# Antibody Fv variants against a Thermofilaceae AsnC/Lrp protein

The target was the transcription regulator AsnC/Lrp ligand binding domain-containing protein from Thermofilaceae.

Target sequence: MSEKITVYILVNTQVGKEDEVLKAIRSMEFVEEAYVVYGEFDIIAKLKLPALELLEQAVSNIRKMGGVTKTSTLITSSR

Starting Fv, with each chain numbered sequentially: VH: QVQLQQPGAELVKPGASVKLSCKASGYTFTDYYMNWVKQRPGQGLEWIGNINPNNGDTNYNEKFKRKATLTVDTSSSTAYMQLSSLTSDDSAVYYCVRPLRRNENSDYWGQGTLVTVSA VL: DIVMTQAAPSVSVTPGESVSISCRSSKSLPPGRRGNYVYWFLQRPGQSPQLLIYRLSNRASGVPDRFSGSGSGTAFTLRISRVEAEDVGVYYCLQFHGGRMTFGAGTKLELK

The predicted pose of the binder on its target:
Amino acid sequence: MSEKITVYILVNTQVGKEDEVLKAIRSMEFVEEAYVVYGEFDIIAKLKLPALELLEQAVSNIRKMGGVTKTSTLITSSR
Amino acid sequence: QVQLQQPGAELVKPGASVKLSCKASGYTFTDYYMNWVKQRPGQGLEWIGNINPNNGDTNYNEKFKRKATLTVDTSSSTAYMQLSSLTSDDSAVYYCVRPLRRNENSDYWGQGTLVTVSA
Amino acid sequence: DIVMTQAAPSVSVTPGESVSISCRSSKSLPPGRRGNYVYWFLQRPGQSPQLLIYRLSNRASGVPDRFSGSGSGTAFTLRISRVEAEDVGVYYCLQFHGGRMTFGAGTKLELK
Repeated sequence: MSEKITVYILVNTQVGKEDEVLKAIRSMEFVEEAYVVYGEFDIIAKLKLPALELLEQAVSNIRKMGGVTKTSTLITSSR
Repeated sequence: QVQLQQPGAELVKPGASVKLSCKASGYTFTDYYMNWVKQRPGQGLEWIGNINPNNGDTNYNEKFKRKATLTVDTSSSTAYMQLSSLTSDDSAVYYCVRPLRRNENSDYWGQGTLVTVSA
Repeated sequence: DIVMTQAAPSVSVTPGESVSISCRSSKSLPPGRRGNYVYWFLQRPGQSPQLLIYRLSNRASGVPDRFSGSGSGTAFTLRISRVEAEDVGVYYCLQFHGGRMTFGAGTKLELK
């Protein structure tokens, strides 16, 4: 009935922390999938949120992880 | 242009403390951990520890945990290392190092600060 | 804790010839998606260390293709072909593990 909101969170980490951070992100509520990637960012995480109000807490939780240096959030405009 | 600026030398007395600086420019200071490395004259490189400028979290080599204290001042993009209770074993060159990330093909080292502990 | 061992404290080479410098880790280092976090540095006399190879086999900016890195498991090698006078110095291997840096003791390259 209600559709979830798709959000992508791009994450940069300290060198050598990528797998540890990936494991922590994959354990988070609402994370559908996450991967270590090549490019400007180290990790991409896809989240399916039941409400947009939950986004700020999700981003905050990622930013608090040891080894995380930067996040960037992409909110999809269509489902 | 990424630069890490360190003072060239410090002359200090045994038992004193010294606070070494590393001023970063040419990049977003909070995007990278800052590492510190010791090199005694004629010897190899030892990792002391690092600090995340984004949140202040530190990791130390156990050997240096009671010797070194790492801090940052994000408003001036400057990393600091304080060395306490100095002895002759602390006489060395100390480098700050910003490691590479995200398919970067260059790292950056400061020129090093020579600390001489002499009565 | 990981120990990086460079068993040879020095190597000698005739200019224009090739040389290999070895490094071993005390623990098998599983590769991440970005490769093994093994690095090679050159420190010329009186200078800061200069990055040569990052993540096992990638050449740093401005490093000539006569430098190459390889290895797997616990054994890693820096190969230098057509050695020149400017290559003289101490070569260090480095491992990043859990955000920590661990250096080998260094191998001095000398010309015959």

Every structure and effect on binding described here came from computation, and none was measured at the bench.

## CDR-H3 and CDR-L3

The first variant combined heavy N103S + light F96M. Neither Asn103 nor Phe96 had assignable contacts, because the starting Fv could not be placed reliably on the target. The predicted effect was positive, and the variant became the current lead.

Heavy Ser103 lay against target Gly39 and hydrogen-bonded to its backbone, while light Met96 rested on target Val15. A small polar residue may suit a close approach to backbone, and flexible methionine may fit around valine better than a rigid ring, but the contributions could not be separated.

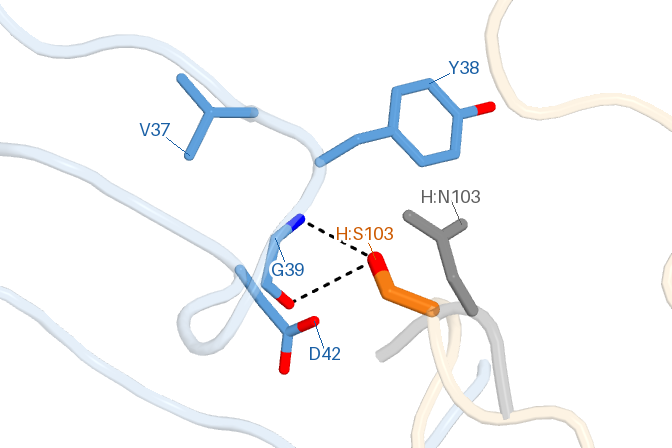
Heavy N103S near target Val37, Tyr38, Gly39 and Asp42, with the old side chain in gray, the new one in orange and target residues in blue. Each close-up shows one of several predicted models, with close polar atoms joined by dashes; the text goes by what most predictions agree on, which may be fewer bonds.

## CDR-H1 and CDR-H2 along target Arg63 to Thr69

Heavy N55W replaced an asparagine that only grazed target Arg63. By the model, this variant was more likely to bind, and the mutation was kept. Trp55 hydrogen-bonded to the backbone of target Arg63 and lay against Lys64. The indole probably suited this helix end because it offers both a hydrogen-bond donor and a broad face for lysine's aliphatic stem.

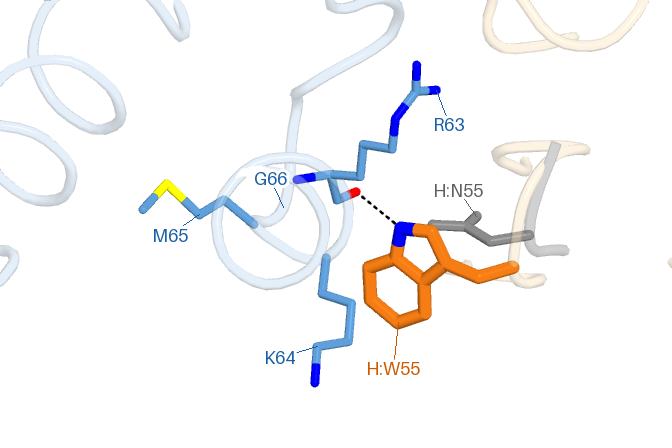
Heavy N55W beside target Arg63, Lys64, Met65 and Gly66.

In CDR-H1, heavy Y32N changed a tyrosine in marginal contact with target Thr69. The predicted effect was negative, so Tyr32 stayed. Asn32 made the same faint contact, but heavy Arg102 moved from target Glu18 and Val37 to Asn12 and Glu40, and heavy Arg101 lost its packing against target Asn12. The ring may therefore have helped to position CDR-H3.

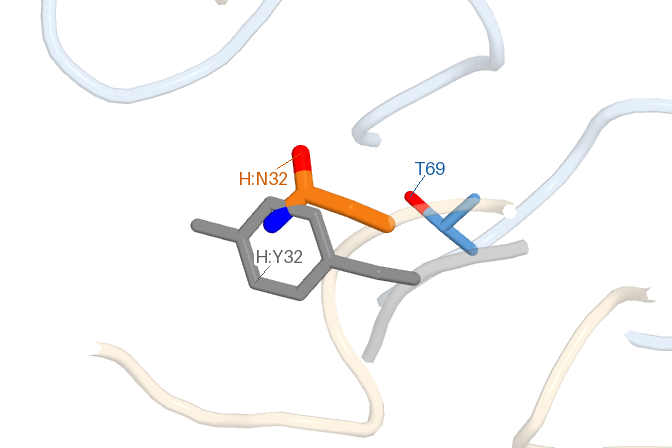
Heavy Y32N next to target Thr69.

Heavy D57E lengthened an acidic side chain that skimmed target Gly66 and Gly67. The model made this variant more likely to bind, and it became the current lead. Glu57 touched the same glycines just as lightly, so the contacts did not explain the gain.

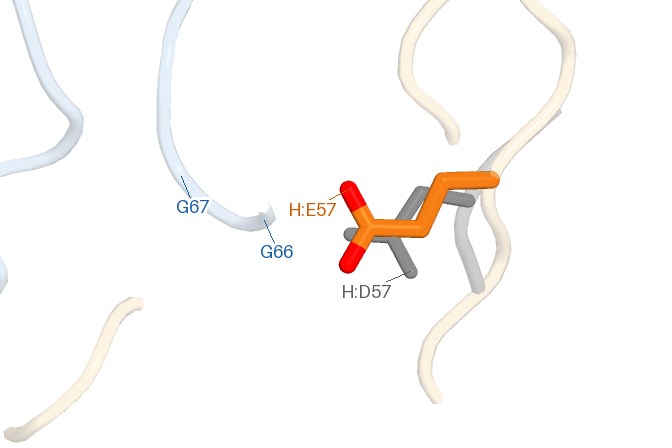
Heavy D57E with target Gly66 and Gly67.

## CDR-H3 and its surrounding loops

Heavy R101L exchanged an arginine that lay against target Asn12. Its predicted effect was strongly negative, and the current lead stood. Leu101 only brushed target Asn12, Thr13 and Thr69. Heavy Asp31 lost its hydrogen bond to target Thr69 and its salt bridge to Lys70, and heavy Arg102 left target Glu18, although light Arg34 gained a salt bridge to target Asp42. In this background, the shorter side chain apparently seated poorly and loosened its neighbors.

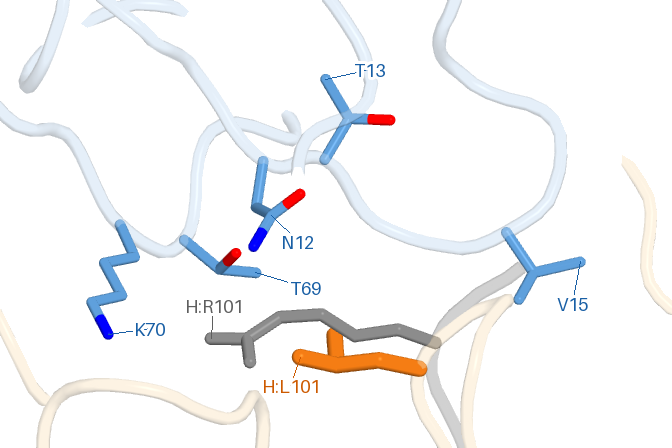
Heavy R101L among target Asn12, Thr13, Val15, Thr69 and Lys70.

The next variant carried heavy N54D + heavy R101L + light G35L. In the current lead, heavy Asn54 grazed target Arg63, heavy Arg101 rested on target Asn12, and light Gly35 had no consistent partner. The predicted effect was positive, and all three mutations were carried forward.

Heavy Asp54 formed a salt bridge with target Arg63, which also engaged heavy Asp31 and the backbone of heavy Thr30. Heavy Leu101 now packed against target Asn12 and Thr69, and heavy Arg102 against target Asp42, while light Leu35 found no lasting contact. The links from heavy Asp31 and Arg102 that R101L alone had broken were lost here too. The network around target Arg63 plausibly compensated and helped the leucine settle, although neither N54D nor G35L was tested alone. The value of leucine at heavy 101 evidently depended on its surroundings.

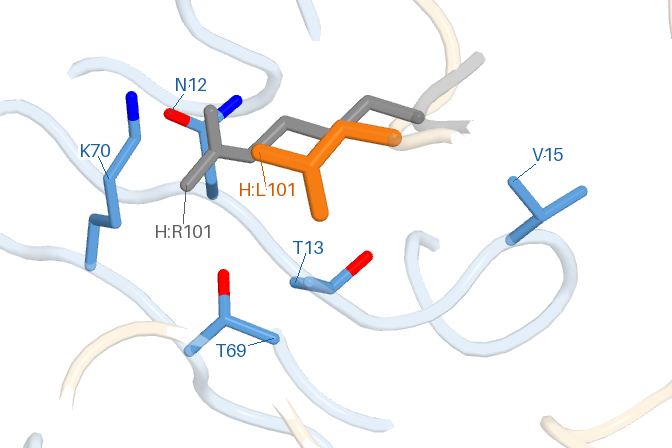
Heavy R101L within the triple variant, with target Asn12, Thr13, Val15, Thr69 and Lys70.

Heavy R102T altered an arginine that packed against target Asp42, formed a salt bridge with it and hydrogen-bonded to the Val37 backbone. This variant was far less likely to bind, by the model, and was set aside. Thr102 made only a hydrogen bond to target Asp42. Light Arg33 traded its salt bridge with target Asp19 for contacts at Val37 and Tyr38, light Tyr37 lost its packing on target Glu18, and heavy Leu101 picked up target Lys70. Threonine probably lacked the reach and positive charge that this acidic patch favored.

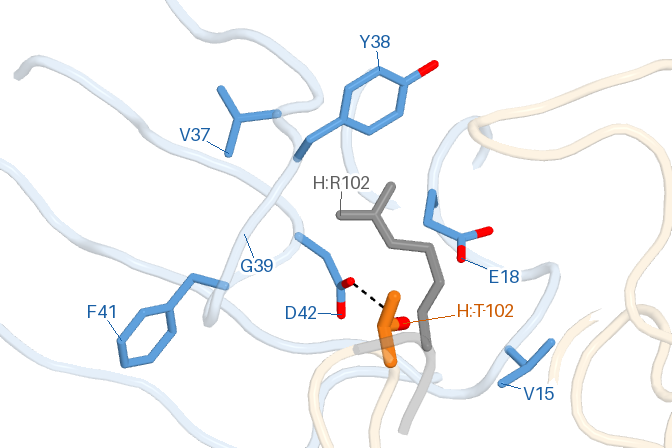
Heavy R102T amid target Val15, Glu18, Val37, Tyr38, Gly39, Phe41 and Asp42.

## CDR-H1 and CDR-H2 around target Gly67 and Arg63

Heavy Y33L replaced a tyrosine that lay across target Gln14, Gly67 and Thr69 and hydrogen-bonded to the Gly67 backbone. The predicted effect was strongly negative, and the mutation was dropped. The Fv no longer had a dependable placement, so no new contacts could be read. Leucine has neither a flat ring nor a hydroxyl, and both may have helped to anchor the loop.

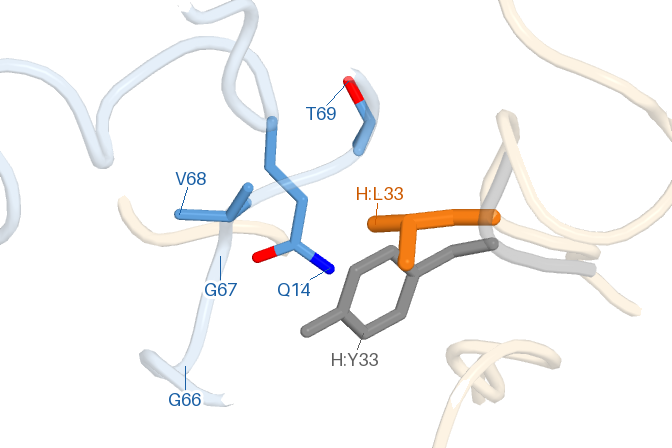
Heavy Y33L near target Gln14, Gly66, Gly67, Val68 and Thr69.

Heavy Y33M put a flexible, unbranched side chain in place of the same tyrosine on target Gln14, Gly67 and Thr69. By the model, binding became much less likely, and Tyr33 remained. Met33 still packed against target Gln14 and Thr69 but lost Gly67. Heavy Asn50 gained a hydrogen bond to target Gln14 and heavy Glu57 closed on target Gly66 and Gly67, while heavy Thr30 and Leu101 lost target Arg63 and Thr69, respectively. Together, the leucine and methionine variants suggested that hydrophobic bulk alone was insufficient here.

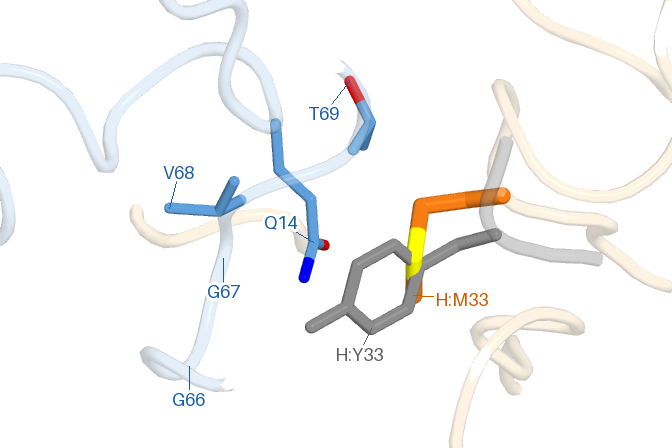
Heavy Y33M near target Gln14, Gly66, Gly67, Val68 and Thr69.

Heavy D31S changed an aspartate that formed a salt bridge with target Arg63 and leaned on Lys70. The predicted effect was roughly neutral, and the current lead kept Asp31. Ser31 preserved the packing against target Lys70, but the salt bridge disappeared, as did the hydrogen bond between heavy Thr30 and target Arg63. Heavy Asp54 may already have supplied enough countercharge for that arginine.

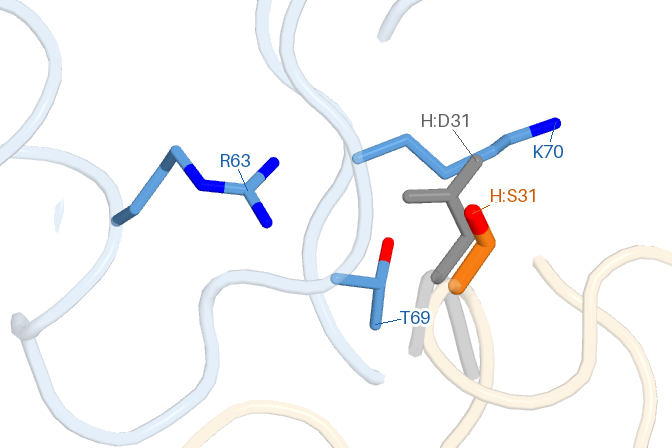
Heavy D31S with target Arg63, Thr69 and Lys70.

Heavy W55N restored the starting residue where tryptophan hydrogen-bonded to the backbone of target Arg63 and covered Lys64. The variant was far less likely to bind, by the model, so Trp55 was retained. Asn55 scarcely reached either target residue. This agreed with the earlier forward mutation and suggested that the indole's size and reach still mattered with heavy Asp54 beside it.

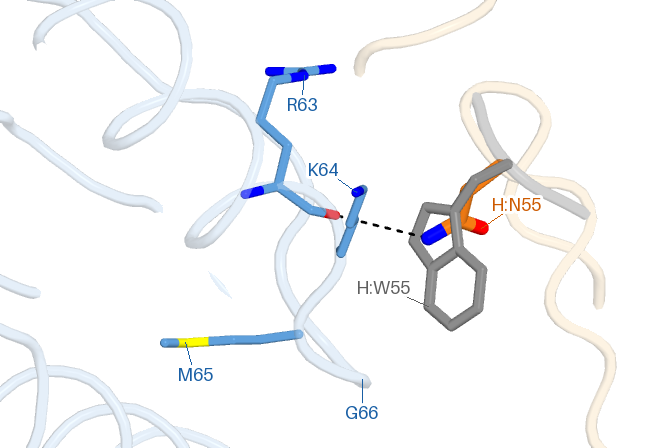
Heavy W55N beside target Arg63, Lys64, Met65 and Gly66.

## CDR-L3 and the heavy-chain loops

Light G99Y added a side chain to a glycine whose backbone hydrogen-bonded to that of target Val15. A strongly negative predicted effect left the current lead unchanged. The model could not settle on a reliable complex. Tyrosine may have crowded the close approach between the backbones, or disfavored a loop shape that glycine permits.

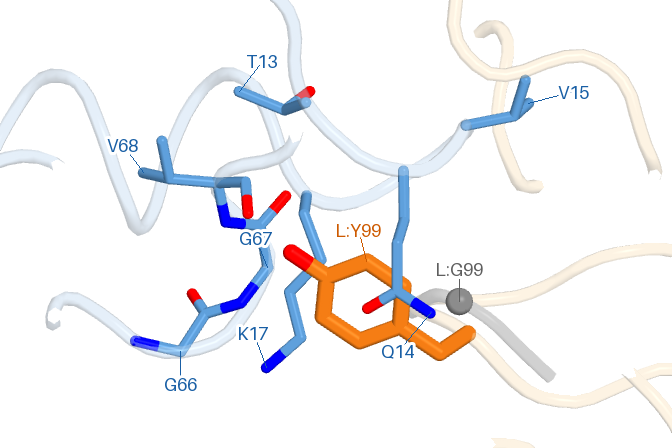
Light G99Y superimposed on the current lead's pose, with target Thr13, Gln14, Val15, Lys17, Gly66, Gly67 and Val68.

Heavy Y33L + heavy D54Y changed both the tyrosine lying on target Gln14, Gly67 and Thr69 and the aspartate paired with target Arg63. The model rated binding much less likely, and neither mutation was kept. No trustworthy arrangement of the complex emerged. Y33L had done the same by itself, so the result said little about D54Y, even though that mutation removed a charge partner.

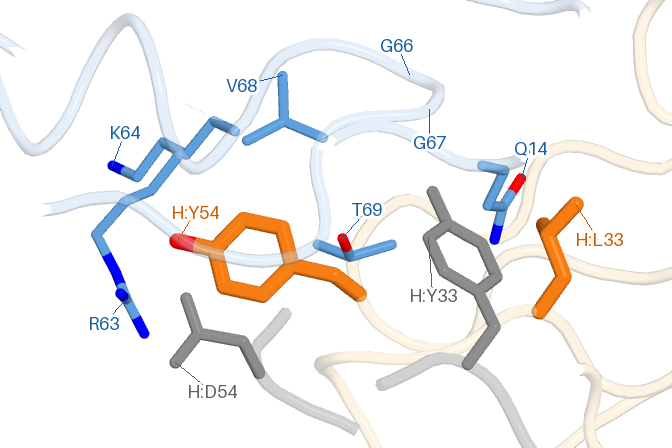
Heavy Y33L + heavy D54Y with target Gln14, Arg63, Lys64, Gly66, Gly67, Val68 and Thr69.

Heavy W55R + light G98N replaced the tryptophan at target Arg63 and Lys64, along with a glycine that skimmed target Val15, Gly16 and Lys17. The predicted effect was strongly negative, and the pair was discarded.

Heavy Arg55 hydrogen-bonded to the backbone of target Arg63, Met65 and Val68 but did not pack against Lys64. Light Asn98 only brushed target Gly16, Lys17 and Glu20. Heavy Thr30 and Asp31 lost their bonds to target Arg63 and heavy Leu101 left target Thr69, despite new links from heavy Arg102 to target Glu18 and heavy Ser103 to target Gly39. Added hydrogen bonds may not have repaid the lost packing and a positive charge beside basic target residues, but G98N could also have contributed.

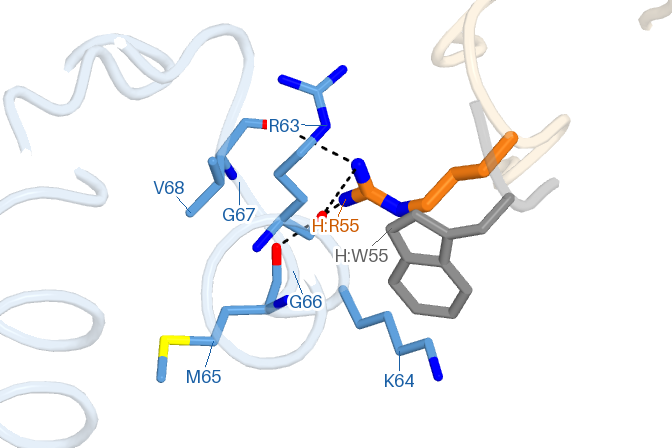
Heavy W55R alongside target Arg63, Lys64, Met65, Gly66, Gly67 and Val68.

Heavy S103A removed the hydroxyl of a serine that, in the current lead, lay against target Glu40 and hydrogen-bonded to its backbone. The variant was about equally likely to bind, by the model, and Ser103 stayed. Ala103 kept the packing without the hydrogen bond, suggesting that a compact fit mattered more than the hydroxyl.

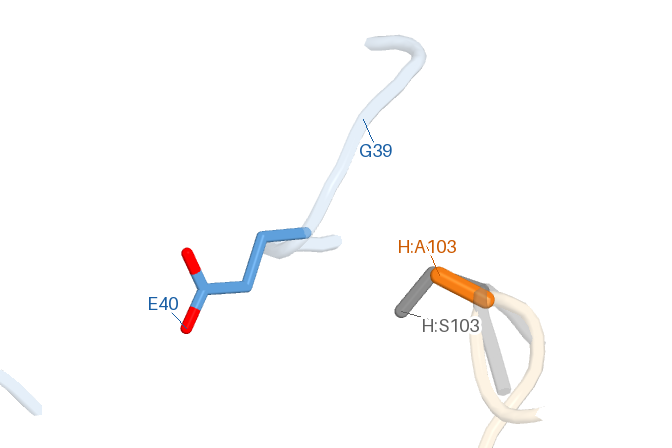
Heavy S103A next to target Gly39 and Glu40.

## The whole interface

The best design overall carried heavy N54D + N55W + D57E + R101L + N103S and light G35L + F96M. By the model, it was far more likely to bind than the starting Fv, and its interface was predicted with confidence.

Final Fv: VH: QVQLQQPGAELVKPGASVKLSCKASGYTFTDYYMNWVKQRPGQGLEWIGNINPDWGETNYNEKFKRKATLTVDTSSSTAYMQLSSLTSDDSAVYYCVRPLLRSENSDYWGQGTLVTVSA VL: DIVMTQAAPSVSVTPGESVSISCRSSKSLPPGRRLNYVYWFLQRPGQSPQLLIYRLSNRASGVPDRFSGSGSGTAFTLRISRVEAEDVGVYYCLQMHGGRMTFGAGTKLELK

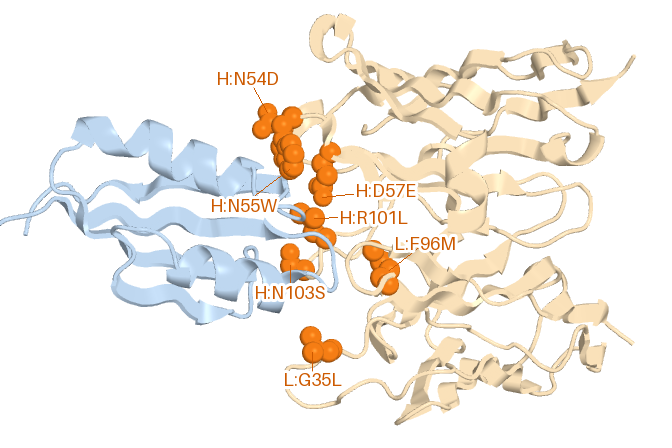
The final complex, with the target in pale blue, the Fv in pale orange and side chains that differ from the start as orange spheres.

On the heavy chain, the predictions favored tyrosine at 33 against target Gln14, Gly67 and Thr69, tryptophan at 55 against target Arg63 and Lys64, and arginine at 102 against target Asp42 and Val37. Each combined packing with a hydrogen bond to the target's backbone. An acidic partner for target Arg63, probably best supplied by heavy Asp54, also appeared useful, and leucine at heavy 101 was favored only alongside heavy N54D + light G35L. Heavy Tyr32 and Glu57 were preferred despite little direct contact, whereas heavy 31 accepted aspartate or serine, and heavy 103 serine or alanine.

On the light chain, the favored design met target Val15 with hydrophobic Met96 and the backbone of Gly99. Light Arg33 paired with target Asp19, light Arg34 lay on target Tyr38, and light Tyr37 covered target Val15, Gly16 and Glu18, although those light-chain positions were never varied.

The predictions argued against aliphatic replacements at heavy 33, short polar residues at heavy 32, 55 and 102, bulk at light 99 and, less certainly, a positive charge at heavy 55.